Walk-through: designing a minibinder against a Neisseriaceae periplasmic protein

The target is a periplasmic protein from the bacterial family Neisseriaceae, and the sequence used here may be only one domain of it.

Target sequence: MNKKTALLAALALTAAVHTASAKDIKIQENSAGLDETLTQNLANTAVSMGVKEPLTIKKSGDGVSISGSNATRCNIKLNDGKIAGVSCK

The site lies where a helix, a strand and nearby loops come together. The helix offers N44, T45, V47, S48 and M49. The strand runs from K82 through I83, A84, G85, V86 and S87 to C88, and G50, K52 and T72 sit in loops. Much of this surface is small or greasy, while K52 and K82 add positive charge.

The binder is a 64-residue minibinder whose contacts, where it has any, come from two helices.

Starting binder: SLEEARILRKIIRQMKRIHRQNVARIEREGGDSAAAEADKKELRRNFLKPLKEFQDRAAKEAAQ

Here is the predicted structure of the unmutated complex.
Amino acid sequence: MNKKTALLAALALTAAVHTASAKDIKIQENSAGLDETLTQNLANTAVSMGVKEPLTIKKSGDGVSISGSNATRCNIKLNDGKIAGVSCK
Amino acid sequence: SLEEARILRKIIRQMKRIHRQNVARIEREGGDSAAAEADKKELRRNFLKPLKEFQDRAAKEAAQ
């Protein structure tokens, strides 16, 4: 008697959904003390400008200075928690 | 507001200028190599999403 039924393996519940986005930027040091959403926006902006991970984020004047593993460095000016200027060299 | 839109458009110009400088640097250092082409593709991918976000914000502010 071959009864190969009932494979209702209820695997479906998997919170296999990784809550992290597909692209997590590595930050080795963050001394700016800003909220997480703004920090991610700053990191994304710096990477878009060519800064290589892992990032170092420091408070600098009215914004932050972001550097990484390559020579590119960016200063990002903030106004009311929004990016108001970008300067990289 | 129109003033905020002006600020955002200036940032967009700066982002585009810096992107061109980075592309030029990659080409100067790596020429037509496969590694240089991969670097330019990654740089462009990382550039377009934040650029679009700034462009969308500028358009929204200009409509106010």

Nothing here was tested at the bench: the structures are computed, and so is every effect on binding. The model cannot settle on a way to dock the starting binder, so at first there are no trustworthy contacts to reason from. Each design below is compared with the reference, meaning the best design so far.

The first design carries L43K, in the binder's second helix. It underperforms the reference in silico, so the starting binder remains the reference. Leucine is greasy and lysine is charged, but neither version gives a reliable docked structure, so the contacts cannot explain the drop.

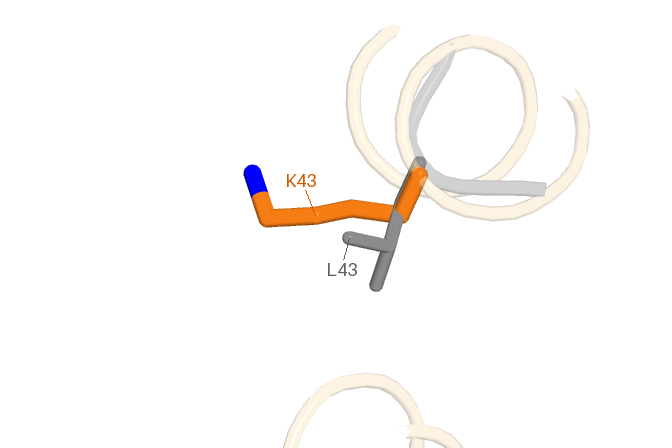
L43K on the binder, with the old side chain in gray and the new one in orange; no target residue (these would be blue) is close enough to be drawn. Throughout, dashed lines are the polar contacts of just the one model drawn; the text counts only contacts that most of the models share.

The second design combines I11R, in the first helix, with F47M, in the second. It comes out behind in the prediction, and the reference stays put. Again neither version docks reliably, and because the two substitutions arrive together, the loss cannot be assigned to either one.

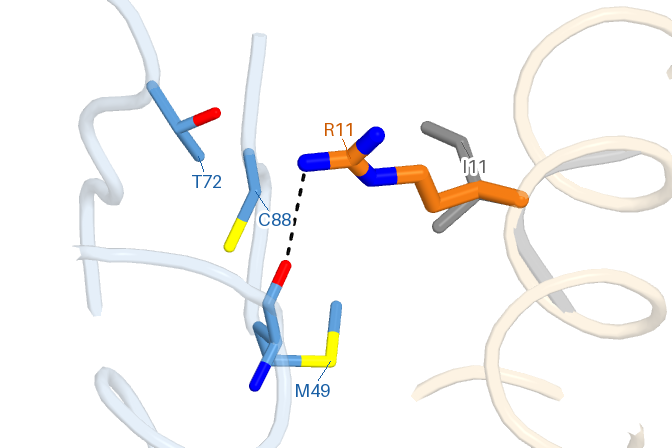
I11R on the binder, near the target's M49, T72 and C88.

The next design returns to position 11 with I11V alone. It far outperforms the reference in silico and becomes the new reference. The model now docks the binder with confidence, and V11 nestles against the target's I83 and A84. Valine keeps the greasy character of isoleucine but is one carbon smaller, which probably suits a strand surface built partly from small residues.

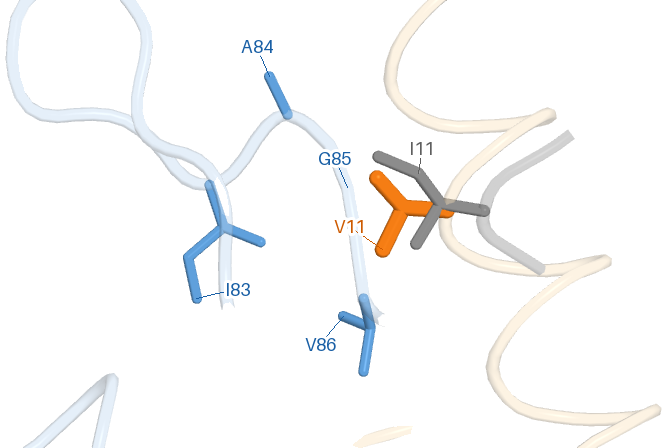
I11V on the binder, beside the target's I83, A84, G85 and V86.

With a docked structure in hand, contacts can be compared. The next design carries Q14I/M15V, both in the first helix. The pair is predicted to be very harmful, and the reference is kept. In the reference, the Q14 side chain hydrogen-bonds to the backbone of the target's V86, and M15 rests against the target's M49. In the variant the docked arrangement is lost, and both contacts go with it. Isoleucine's side chain cannot hydrogen-bond, which may be part of the cause, though M15V could contribute too.

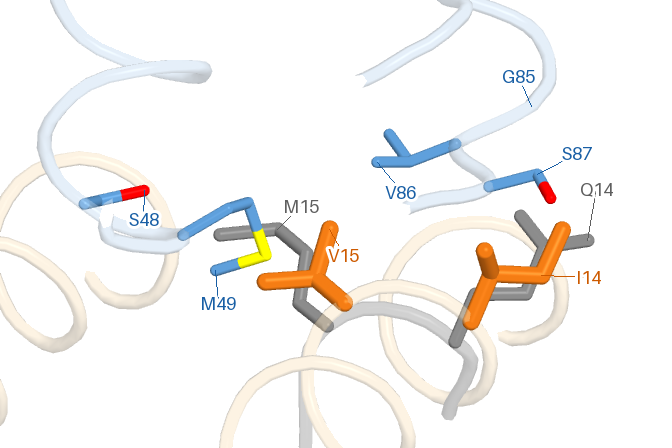
Q14I/M15V on the binder, near the target's S48, M49, G85, V86 and S87.

N46Q/F47Y changes two neighbors in the second helix. This design comes out far behind in the prediction, so the reference does not change. There, N46 lies against the target's V47 and F47 against the target's M49; the variant has no dependable docking and keeps neither contact. Tyrosine adds a polar hydroxyl where phenylalanine met a greasy methionine, a plausible cost, but N46Q is not separated from it.

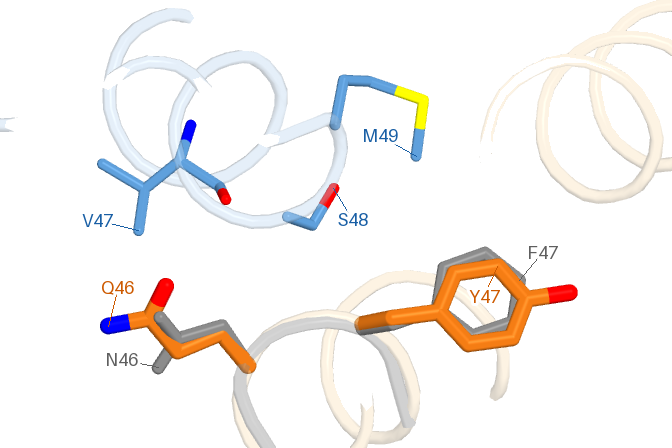
N46Q/F47Y on the binder, near the target's V47, S48 and M49.

E4L sits near the start of the first helix. It is predicted to diminish binding severely, and the reference holds. E4 forms a salt bridge with the target's K82, and with leucine the model no longer finds a convincing docked structure. A likely reason is that a greasy side chain is a poor neighbor for a charged lysine.

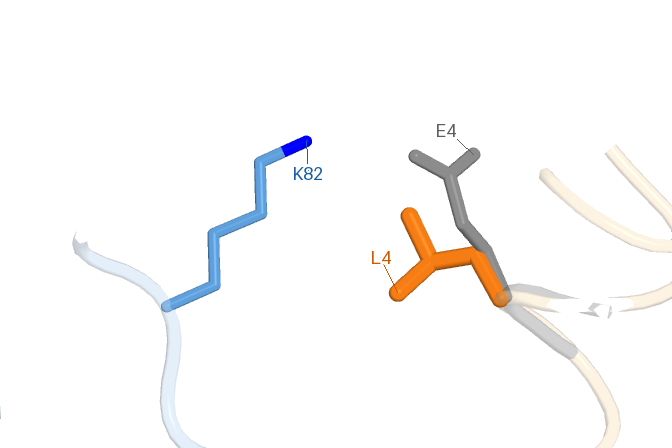
E4L on the binder, next to the target's K82.

Q14L/R25K brings another greasy residue to position 14, along with a swap of one basic residue for another further down the same helix. The design far underperforms the reference, which is retained. The Q14 hydrogen bond to the backbone of V86 disappears with the docking, as does a marginal contact between R25 and the target's T72. Leucine, like isoleucine, cannot replace that hydrogen bond, so position 14 is the likelier culprit, though not a proven one.

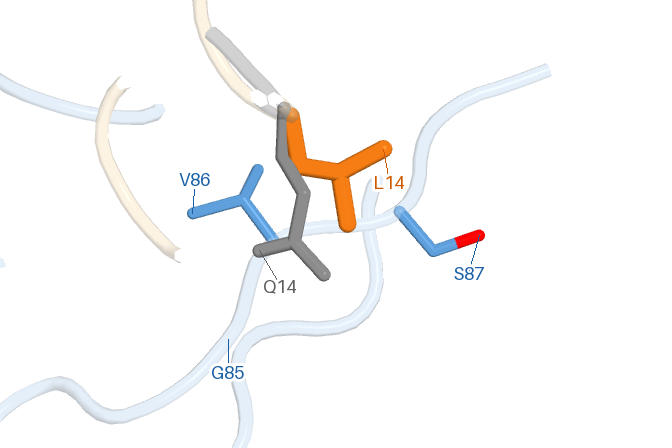
Q14L on the binder, near the target's G85, V86 and S87.

I18T is a single substitution in the first helix. It is predicted to be strongly harmful, and the reference carries on. I18 touches four target residues, M49, V86, S87 and C88, and none of these contacts survives in the variant, which has no reliable docking. Threonine is smaller in greasy surface and more polar, which probably weakens a largely hydrophobic contact.

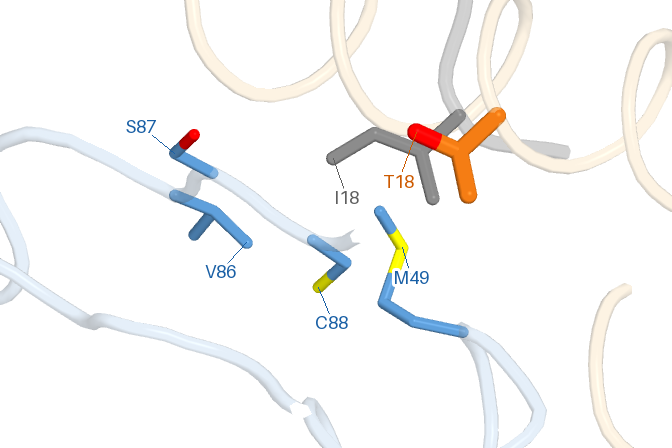
I18T on the binder, near the target's M49, V86, S87 and C88.

F47L tests position 47 on its own. It falls far behind the reference in silico, and F47 stays. The contact with the target's M49 is lost together with the confident docking. Leucine is greasy too, so hydrophobicity alone is not enough here; its shorter reach may be the problem.

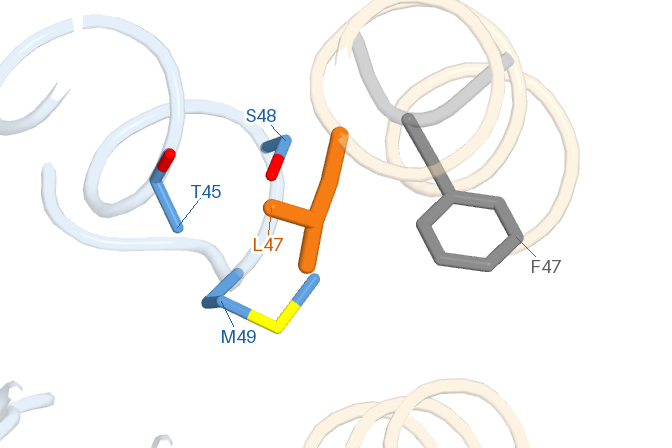
F47L on the binder, near the target's T45, S48 and M49.

N46Q/F54L alters two positions in the second helix. The pair is predicted to diminish binding greatly, leaving the reference as it was. N46 had rested against the target's V47 and F54 against the target's I83, and both contacts vanish. Losing the broad aromatic ring of F54 may matter, but the two effects cannot be pulled apart.

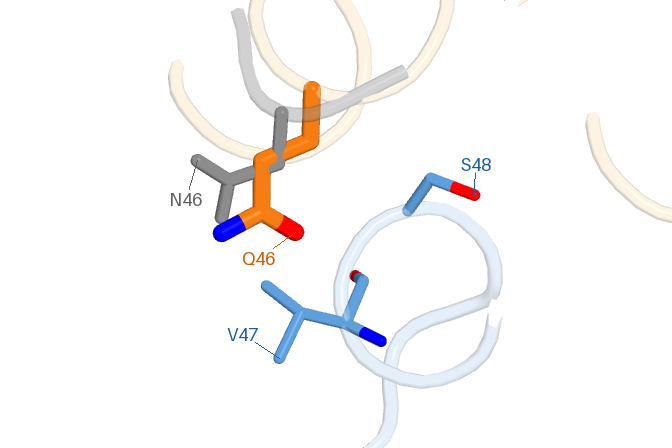
N46Q on the binder, near the target's V47 and S48.

K10L/F54I pairs a first-helix substitution with another at position 54. It comes out far behind in the prediction, and the reference is unchanged. K10 had only a faint contact with the target's A84, whereas F54 lay firmly against I83; neither remains. As with leucine, isoleucine lacks the ring, a reasonable but unisolated explanation.

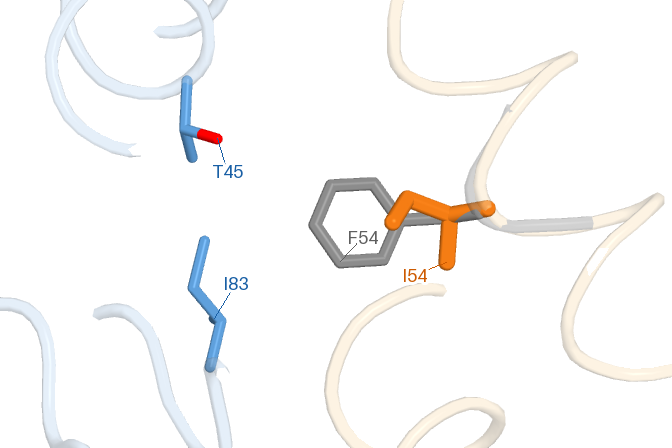
F54I on the binder, near the target's T45 and I83.

E4R/I7L changes two residues one helical turn apart. Together they are predicted to be harmless, scoring level with the reference, which is nonetheless kept. L7 still sits against the target's A84, as I7 did. R4 replaces a salt bridge with a positive charge close to K82, yet no penalty appears, so that salt bridge may not be essential. Arginine does remain polar, unlike the leucine tried here earlier.

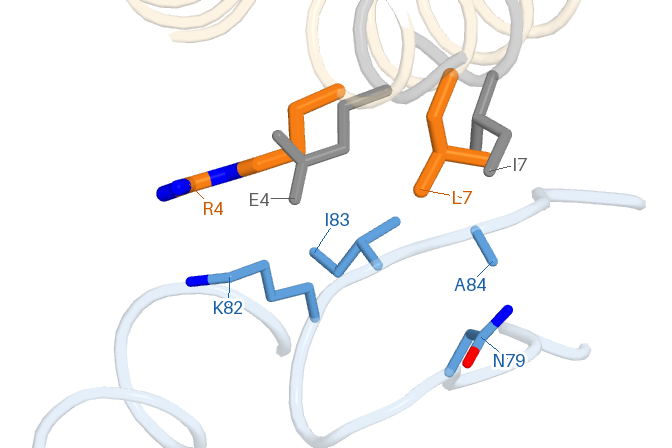
E4R/I7L on the binder, near the target's N79, K82, I83 and A84.

I7V/I18F also touches two first-helix positions. This design far underperforms the reference, which remains in place. V7 keeps the contact with A84, while F18 reaches only M49 and C88, losing V86 and S87. Phenylalanine is probably too bulky to settle where isoleucine does, although I7V is not ruled out as a contributor.

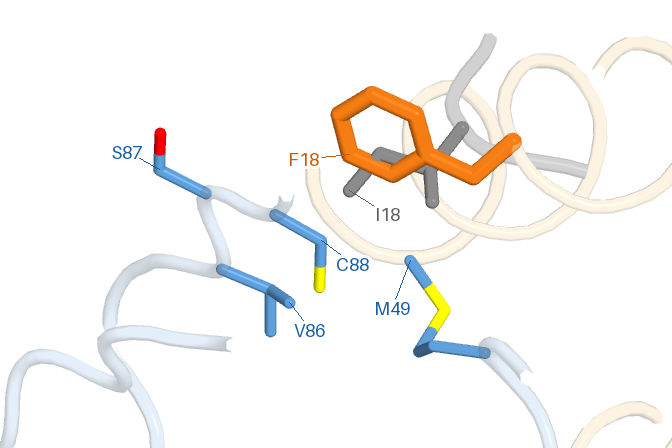
I18F on the binder, near the target's M49, V86, S87 and C88.

F47M/R57Q joins a contact position to one with no steady contact, both in the second helix. It outperforms the reference in silico and becomes the new one. Position 47 shifts its contact from the target's M49 to S48, while position 57 remains without a lasting partner. Methionine is long and flexible, which may let it adapt where leucine could not, but R57Q might have helped as well.

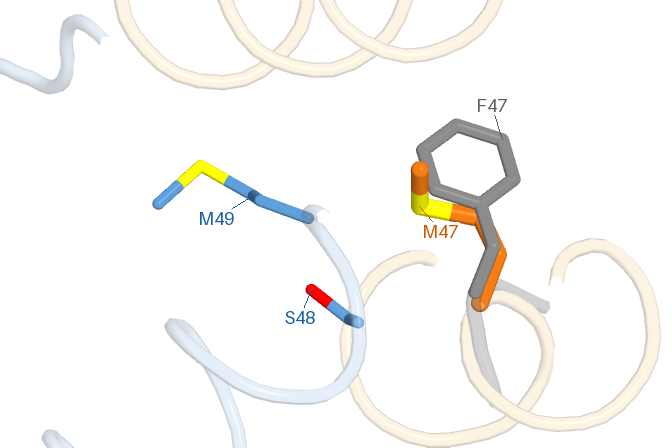
F47M on the binder, near the target's S48 and M49.

I18T/F54A is built on that new reference. It is predicted to be very harmful, so the reference stands. The contacts of I18 with M49, V86, S87 and C88, and of F54 with I83, all go as the docking falls apart. Both replacements offer less greasy surface, a likely reason; I18T was already damaging alone in the earlier reference, but the share due to F54A is unknown.

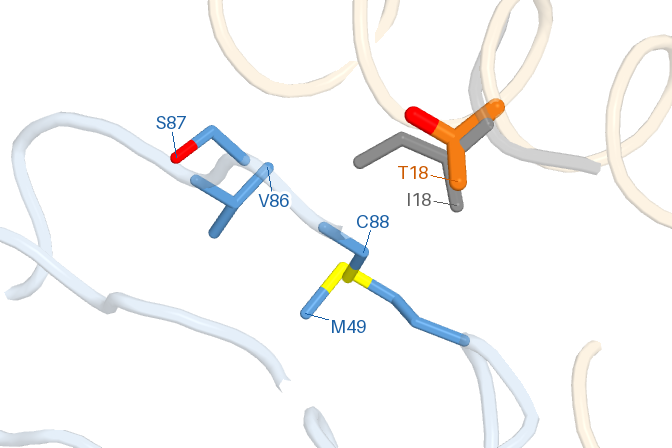
I18T on the binder, near the target's M49, V86, S87 and C88.

L8V/V11R alters two positions in the first helix. It comes out far behind in the prediction, and the reference is retained. V11 had been lying against the target's I83 and A84, while L8 only grazed I83; both contacts are lost. A long, charged arginine is a poor match for that small, greasy surface, which is probably the larger problem, though L8V came with it.

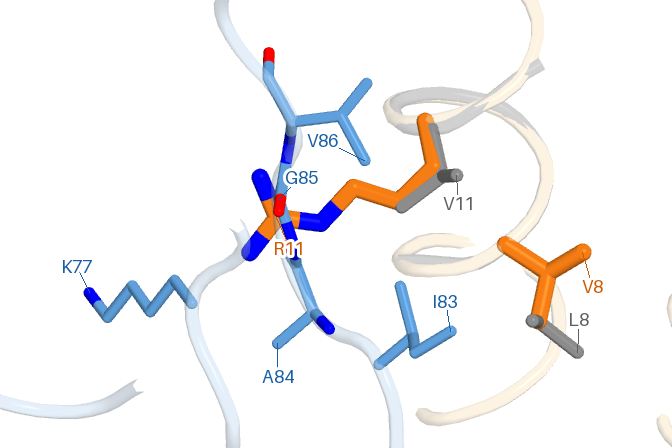
L8V/V11R on the binder, near the target's K77, I83, A84, G85 and V86.

N22Q/K60I changes one residue in each helix. The pair is predicted to boost binding, and this design becomes the reference. N22 had hydrogen-bonded to the backbone of the target's M49; Q22 instead hydrogen-bonds to T72, perhaps because glutamine is longer. Position 60 has no steady contact before or after. Elsewhere, K10 gains a hydrogen bond to the backbone of A84, and D39 gains a salt bridge with K52. Which substitution deserves the credit remains open.

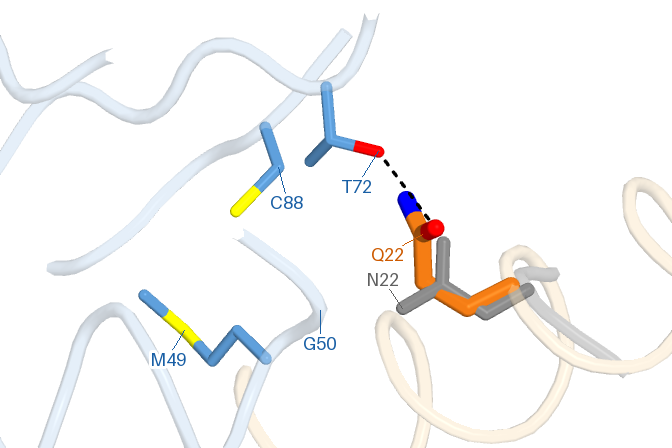
N22Q on the binder, near the target's M49, G50, T72 and C88.

That design is the overall best, and it is predicted to be far better than the starting binder. It carries I11V, N22Q, F47M, R57Q and K60I.

Final binder: SLEEARILRKVIRQMKRIHRQQVARIEREGGDSAAAEADKKELRRNMLKPLKEFQDQAAIEAAQ

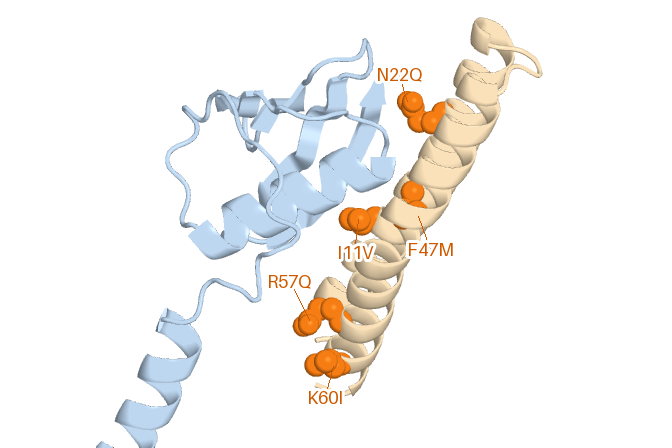
The whole final complex, with the target in pale blue, the binder in pale orange, and the side chains that differ from the start as orange spheres.

What does this target want from a binder? The predictions favor a first helix that lays modest aliphatic side chains along the strand. Valine suits position 11, and arginine fared badly there both times, always with a partner substitution. Isoleucine suits position 18: threonine failed alone, and phenylalanine failed alongside I7V. Position 7 seems more tolerant, since leucine and valine both kept the contact with A84. Position 14 favors glutamine, whose side chain reaches the backbone of V86; both greasy replacements did badly, though never alone. At position 4, near K82, leucine is best avoided, while glutamate and, in combination, arginine are tolerated.

On the second helix, position 54 favors phenylalanine against T45 and I83, as every smaller replacement came in a losing pair. Position 47 appears to favor methionine over leucine, with the caveat that methionine's gain came with R57Q. Asparagine at 46 looks worth keeping, although glutamine was only tried in company. Acidic residues at 39 and 42 pair with the target's K52, a sensible match of charges that no substitution here has tested.